# Mutating a minibinder against a bacterial DUF433 domain-containing protein

The target is a bacterial DUF433 domain-containing protein.

Target sequence: MGATTVKHIKHPYVSFSPKISRGAPVITGTRVRVTDVAIEYDRLGFSPDQIVEAHPHLTLEAVHDALSYYYENRVSLDQKIRKEKDFIKKLSSKSTSFLKKALG

Starting binder sequence: MSEELQKIFKKIMREHRKMFAPIINAPVSPEEKLKILEEANKKFQRKAIILFKRLKKEGFDLEEMAEEVSKRHFEKYMRVKLRILEEIEEER

Predicted complex (target, then binder):
């Protein structure tokens, strides 16, 4: 490779709009956040094919683009995922597992 | 979890995703999205309770799976709910 690096076309399937999720990165044309895809893939272990199966407006190209964006921005996006999870956990502080209650 | 319980867990969560994942992009008002979400919540909980009671009678050790299904459900349910409420605010 010479001294010149090739510029890459970044994330054509990831969009930002202040009117959608306060400008959080979403898959273009949808309200699906990049972090939604990251949670399904990285935390919950679903394949890109399984993610597309559950999201009829998504394509494999868009899912893979969102994951690429996620890994390029992992530090900040993991902080957002953690913050949202902590907020949701705070909302459930009085909740008992509905299955443990039903089985007890 | 055992390999058999892992297969059951994956099937439960695949069905759960089909019920909840499409709600945020549904072509309806965010108020109608909330109605759909609450109905899906009730339906999932009813079906999950029936399934888990049957598996308990069959002798499965369900403690870990029951905790994980309940946790993933609540987290997803709340994430979708918060996004819909945010959408309502954005329409003002």
């Amino acid at each position: 490779m010479g001294a010149t690096t090739v510029k890459h076309i970044k994330h054509p399937y990831v969009s930002f709009s202040p009117k959608i999720s306060r400008g959080a990165p979403v898959i273009t044309g949808t309200r699906v956040r990049v972090t939604d895809v990251a949670i399904e893939y990285d935390r919950l272990g679903f394949s890109p094919d399984q993610i597309v199966e559950a999201h009829p407006h998504l394509t494999l190209e868009a899912v893979h683009d969102a994951l690429s964006y996620y890994y390029e921005n992992r530090v900040s996006l993991d902080q957002k995922i953690r913050k949202e999870k902590d907020f949701i956990k705070k909302l459930s502080s009085k909740s008992t597992s509905f299955l443990k209650k039903a089985l007890g | 979890m055992s390999e058999e319980l892992q297969k059951i867990f994956k099937k439960i969560m695949r069905e759960h995703r089909k019920m909840f994942a499409p709600i945020i992009n549904a072509p309806v008002s965010p108020e109608e999205k909330l109605k759909i979400l609450e109905e899906a919540n009730k339906k999932f909980q009813r079906k999950a309770i029936i399934l888990f009671k049957r598996l308990k009678k069959e002798g499965f050790d369900l403690e870990e799976m029951a905790e994980e299904v309940s946790k993933r459900h609540f987290e997803k349910y709340m994430r979708v709910k918060l996004r819909i409420l945010e959408e309502i605010e954005e329409e003002r």

All structures and binding effects described here are computed predictions, not measurements.

## Step 1: A21S/E87V

The predicted consequence of A21S/E87V for complex formation is a loss relative to the starting design, which remains the baseline. In binder helix 1, A21 rests against target A54 and H55; serine gives up the A54 contact and hydrogen-bonds to target E40 and H55. In helix 3, V87 still touches target R31 but cannot form the glutamate's salt bridge. Nearby bridges from binder R83 to target E84 and from binder E86 to target R33 also disappear. The lost charge pairs may outweigh the new hydrogen bonds, although this step cannot separate the two mutations.

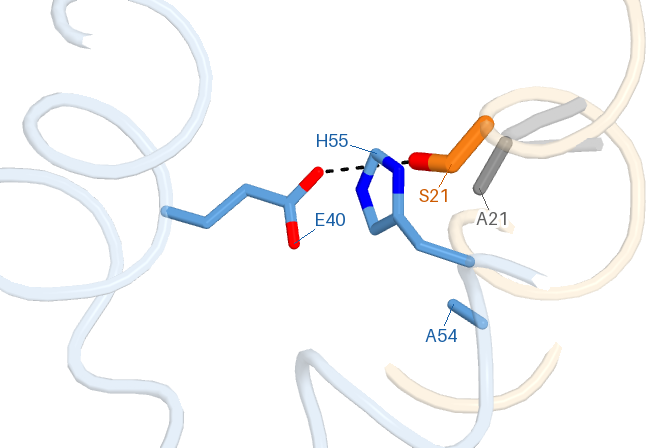
A21S, with the old side chain in gray, the new one in orange, and target E40, A54 and H55 in blue. Each close-up shows one of several predicted models, with close polar atoms joined by dashes; the description keeps to bonds found in a majority of the models.

## Step 2: F52V/E90G

Judged against the baseline, F52V/E90G confers essentially no change in predicted binding and is not kept. In binder helix 2, the smaller V52 still reaches target L99 and L103. In helix 3, glycine abandons E90's contacts with target K19, I20, S21 and R31. Binder E91 now pairs with R31, which may compensate.

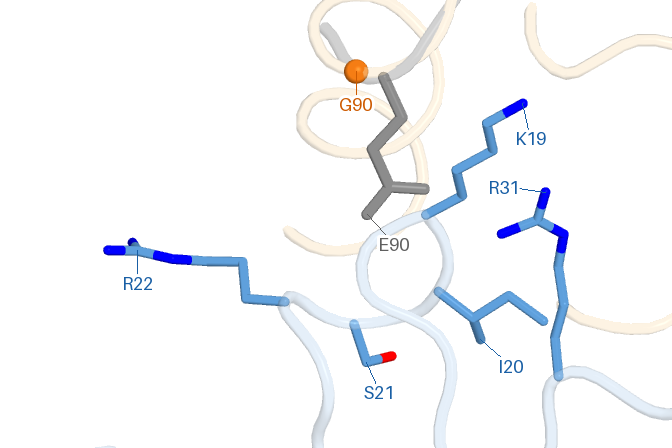
E90G beside target K19, I20, S21, R22 and R31.

## Step 3: K10E

What is modeled here is K10E, and it appears to leave binding unaffected. Neither lysine nor glutamate at this helix 1 position makes a lasting contact with the target, which probably explains why the charge can be reversed. The baseline stands.

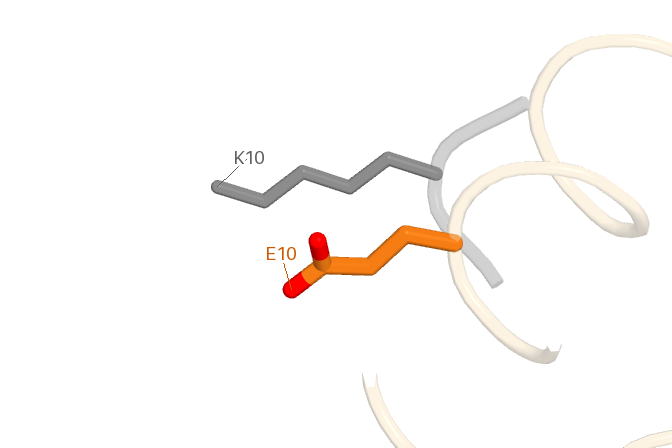
K10E, with no target residue near enough to be shown.

## Step 4: I49G

For I49G, the expected consequence is no real difference in complex formation, and the baseline keeps its isoleucine. That helix 2 side chain lies against target F98 and A102, whereas glycine only grazes L99 and A102. Binder K53 gains contact with A102, and binder R79 forms a salt bridge with target E84, possibly offsetting the lost nonpolar surface.

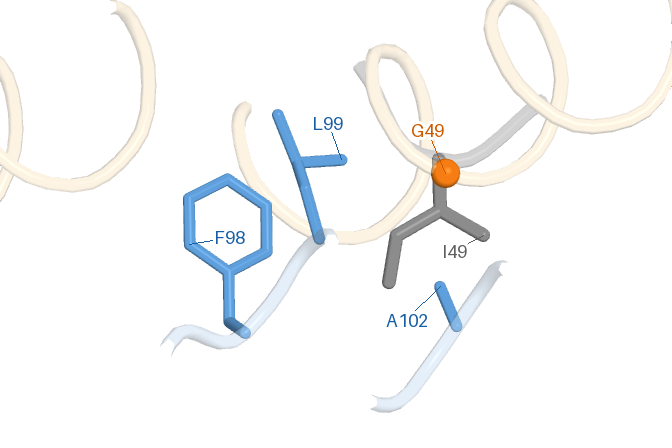
I49G near target F98, L99 and A102.

## Step 5: E87I/E89D

Compared with the baseline, E87I/E89D confers greatly diminished predicted binding and is discarded. Both positions lie in binder helix 3, but residue 89 has no stable target contact before or after. Isoleucine at 87, like valine earlier, touches target R31 without pairing with its charge, and the same two neighboring salt bridges vanish. The recurrence suggests that E87 supports a network of charge pairs that nonpolar contact cannot replace.

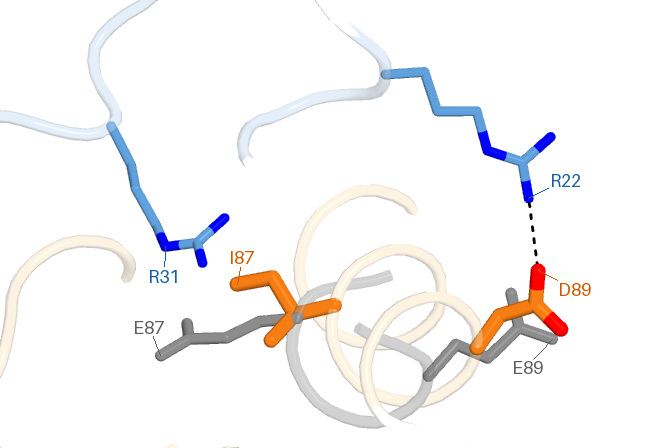
E87I/E89D with target R22 and R31.

## Step 6: Q45Y/R83I

Modeled together, Q45Y/R83I appear to impair binding severely, so neither is carried forward. Binder residue 45, in helix 2, meets target F98 as either glutamine or tyrosine. The larger change is in helix 3, where R83 lies along target R33 and forms salt bridges with target D36 and E84. Isoleucine merely brushes R33 and D36, and binder E86 loses its bridge to R33. Placing a hydrocarbon among these charges is the likelier cause, though the tyrosine may contribute.

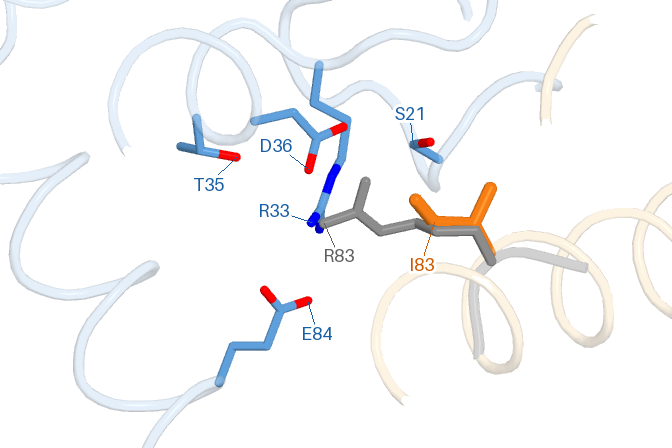
R83I among target S21, R33, T35, D36 and E84.

## Step 7: K56W/R83W

The computed consequence of K56W/R83W for complex formation is a large loss, and the baseline is unchanged. In binder helix 2, W56 still touches target L103 but lacks the lysine's hydrogen bond to its backbone. W83 lies against target R33 and D36 without replacing the arginine's salt bridges. Binder R79 also leaves target I39, and binder E86 no longer pairs with R33. Bulk alone seems insufficient at 83, although either tryptophan could carry part of the cost.

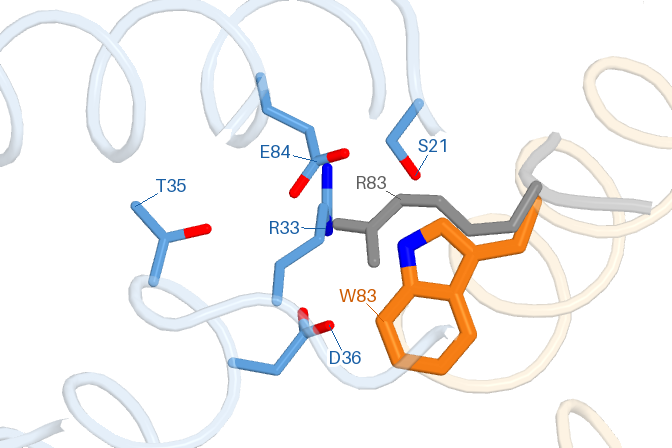
R83W with target S21, R33, T35, D36 and E84.

## Step 8: E75D/R83E

Set against the baseline, E75D/R83E is predicted to confer no appreciable change in binding and is not adopted. Binder residue 75, in helix 3, only skims the target in either form. E83 loses the bridges to target D36 and E84 but finds new partners, hydrogen-bonding to target S21 and pairing with target R31, while binder E86 loses its contacts with S21 and R33. This patch offers both charges, which may be why it accommodates a reversal.

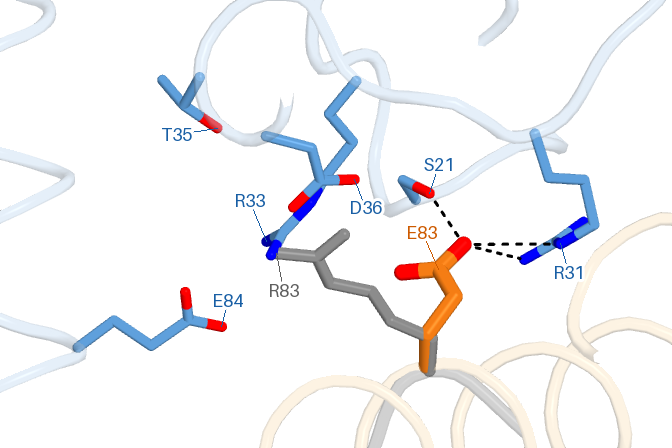
R83E amid target S21, R31, R33, D36 and E84.

## Step 9: K76M/R83H

The pair modeled next is K76M/R83H, and it appears to enhance binding. Both mutations enter the baseline. In binder helix 3, K76 has only a glancing contact with target E40, and methionine has none that persists. H83 sits against target R33 and D36 and hydrogen-bonds to both. New salt bridges join binder R14 to target E53 and binder R79 to D36, although binder E86 loses its bridge to R33.

Histidine can both donate and accept hydrogen bonds, and its mostly neutral ring avoids placing a positive charge beside R33. That is a plausible source of the gain, but its effect is not isolated from that of K76M.

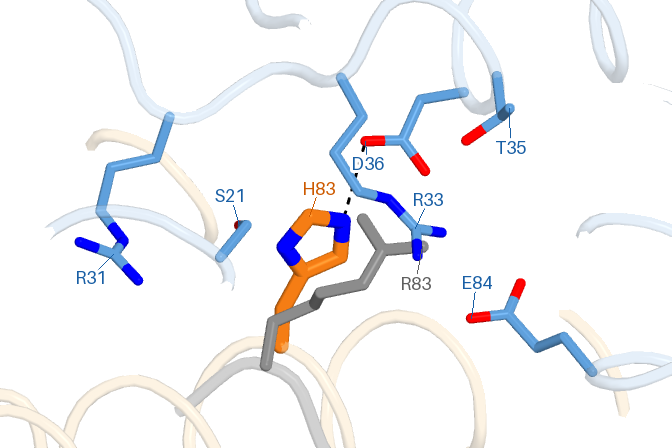
R83H alongside target S21, R31, R33, D36 and E84.

## Step 10: F74Y

F74Y makes no real difference to predicted complex formation, so the new baseline retains phenylalanine. In binder helix 3, F74 nestles against target I88, L91 and S92, while the more polar tyrosine keeps only S92. The contacts do not explain why this thinner packing costs nothing evident.

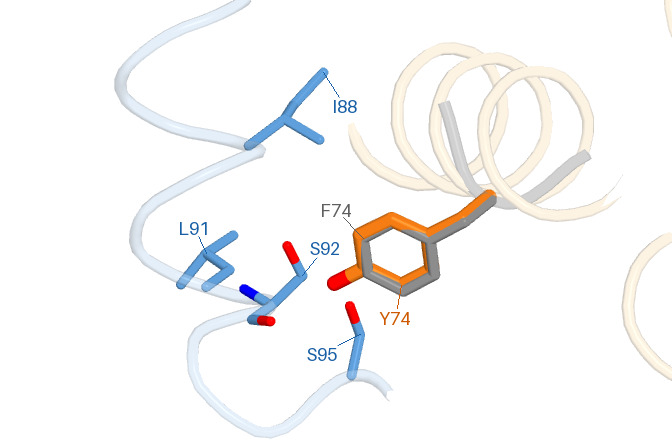
F74Y beside target I88, L91, S92 and S95.

## Step 11: K53S

Judged against the baseline, K53S confers about the same modeled binding and is set aside. Binder K53, in helix 2, only just reaches target A102 and L103, and serine grazes A102 alone. A hydrogen bond from binder S70 to the backbone of target L99 also lapses. Position 53 seems too peripheral to matter much.

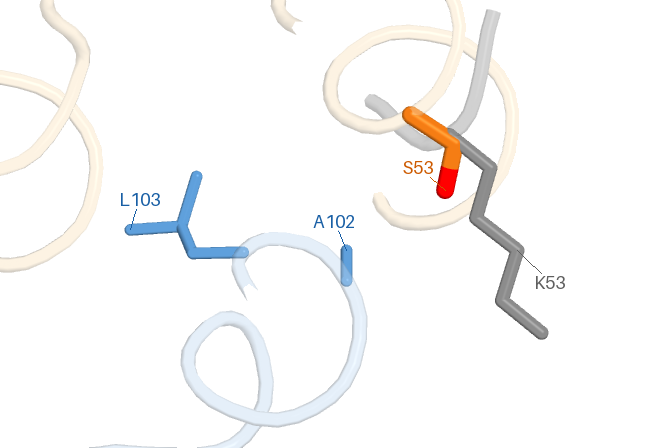
K53S near target A102 and L103.

## Step 12: K56Y

When K56Y is modeled, it appears to leave binding unaffected, and the baseline stands. Tyrosine loses the hydrogen bond to the backbone of target L103 and most of the contact with that residue. That bond therefore seems dispensable, which points toward R83W as the main liability in step 7.

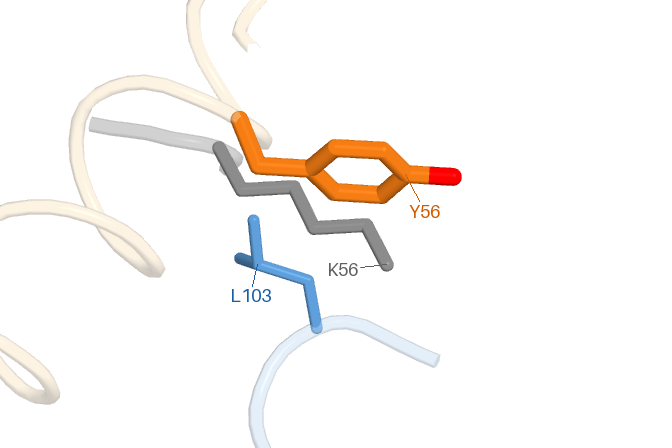
K56Y next to target L103.

## Step 13: N25W/E87W

The predicted consequence of N25W/E87W for complex formation is a large loss, and both are dropped. In binder helix 1, N25 touches target T30 and hydrogen-bonds to the backbone of target R31. Tryptophan instead spreads across target V32, D36, H55 and H57, bonding to H55. Along the same helix, binder R14 and K18 lose contacts with target E53, and binder R17 loses its bond to target Q50, suggesting that the large ring displaces the helix. Meanwhile, W87 forfeits the salt bridge to R31, so either mutation could be responsible.

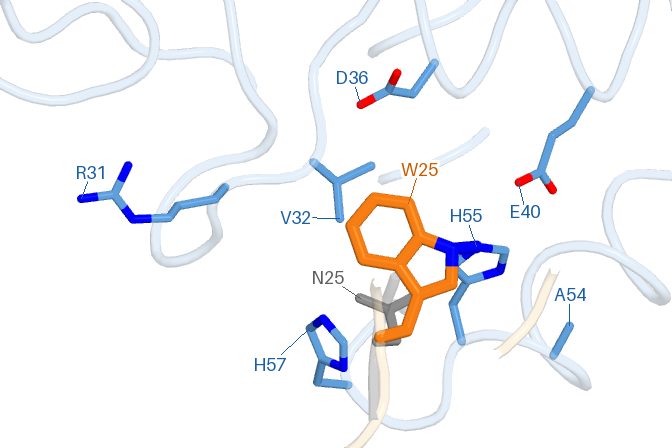
N25W, with the old binder superimposed on the new pose, among target R31, V32, D36, H55 and H57.

## Step 14: R17L

Relative to the baseline, R17L confers greatly improved predicted binding and is carried forward. In binder helix 1, R17 lies across target E40, F46, Q50 and A54, forming a salt bridge with E40 and a hydrogen bond to the Q50 backbone. Leucine surrenders both polar interactions but stays against E40, F46 and A54. Binder R14 now reaches Q50 and binder K18 reaches A54, while the distant bridge from binder E86 to target R22 is lost.

Here a single mutation accounts for the gain. Target F46 and A54 probably make this a mainly nonpolar site, which leucine can fill without the cost of stripping water from a charged group. A salt bridge need not repay that cost.

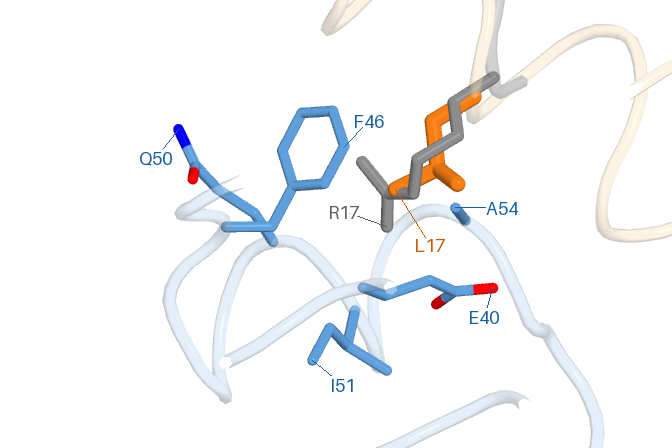
R17L with target E40, F46, Q50, I51 and A54.

## Step 15: L62P

What is modeled in this case is L62P, and it appears to leave binding much as it was, so it is not kept. Leucine, in binder helix 3, rests on target L103, which proline scarcely reaches. New contacts from binder A48 to target L99 and from binder E67 to target K100 may compensate. Proline usually disrupts helices but is often tolerated near their beginnings, as may be the case here.

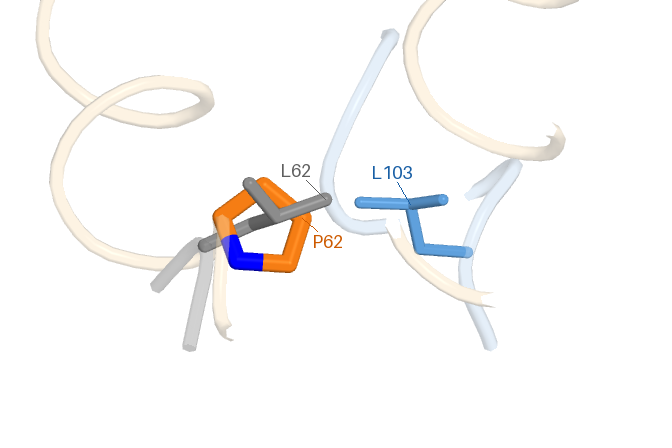
L62P beside target L103.

## Step 16: A21S/E67D

For A21S/E67D, the computed consequence is no clear difference in complex formation, and the baseline holds. Binder S21 again trades contact with target A54 for hydrogen bonds to target E40 and H55. In helix 3, D67 forms a salt bridge with target K100, where E67 has no steady partner, and binder N25 loses contact with target H57. The tolerance of serine suggests that E87V drives the loss in step 1, although both the baseline and the accompanying mutation differ.

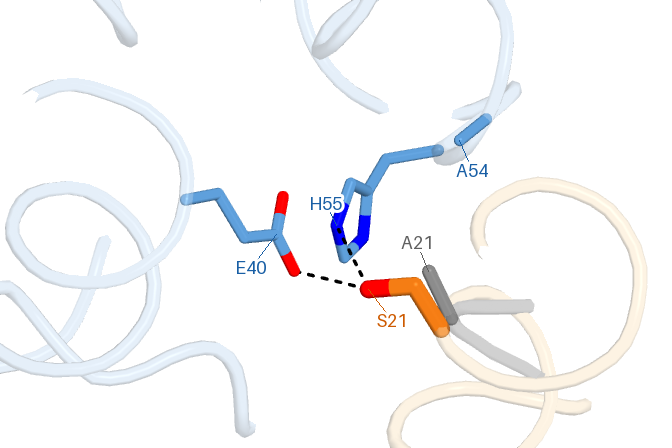
A21S near target E40, A54 and H55.

## Step 17: I49V/H83Q

Weighed against the baseline, I49V/H83Q confers no notable change in expected binding and is not adopted. Binder V49 preserves the contacts with target F98 and A102. Q83 still touches target R33 but hydrogen-bonds only to target D36. Binder R79 loses its bridge to D36, while binder E86 regains one to target R22. A neutral polar amide seems able to stand in for histidine.

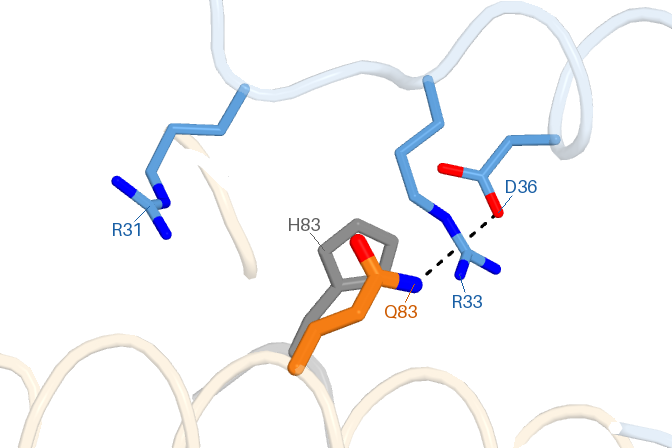
H83Q with target R31, R33 and D36.

## The final design: R17L/K76M/R83H

The best design combines the mutations of steps 9 and 14. It is predicted to bind far better than the starting design, and its interface is modeled with confidence.

Final binder sequence: MSEELQKIFKKIMREHLKMFAPIINAPVSPEEKLKILEEANKKFQRKAIILFKRLKKEGFDLEEMAEEVSKRHFEMYMRVKLHILEEIEEER

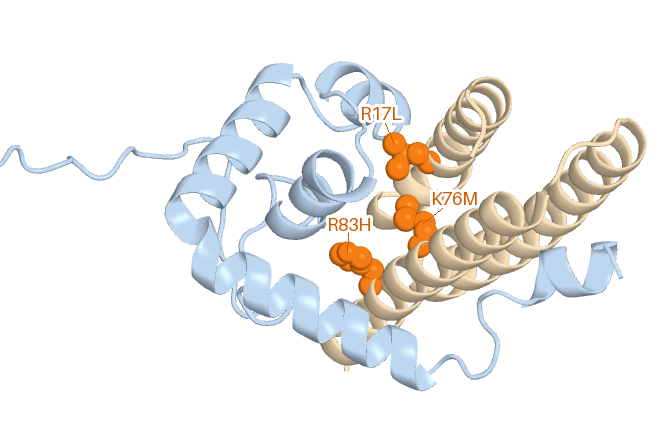
The whole complex, with the target in pale blue, the binder in pale orange, and the R17L/K76M/R83H side chains as orange spheres.

## What this target wants from a binder

On binder helix 1, the predictions favor leucine over arginine at 17, against target F46 and A54. Around it, positive residues at 14 and 18 pair with target E53, a small residue at 21 fits against target H55, and N25 bonds to the backbone of target R31.

On helix 3, they favor polar chemistry opposite target R31, R33 and D36. Position 83 suits a side chain that makes hydrogen bonds or salt bridges there: histidine appears in the best design, and a glutamine variant fares comparably. Position 87 suits glutamate, paired with R31.

Nonpolar packing carries much of the remaining interface. Binder F44, A48, I49, F52, A66 and V69 cover target F98, L99, A102 and L103, while binder F74, M78 and L82 gather around target I88. Smaller residues at 49 or 52 are tolerated but bring no predicted gain.

The predictions argue against aliphatic residues or tryptophan at 83 and 87, and possibly against great bulk at 25. Each of these was tried alongside another mutation, but every design containing one lost predicted binding. Hydrophobic side chains are favored opposite the target's nonpolar patches, and polar partners opposite its cluster of charges.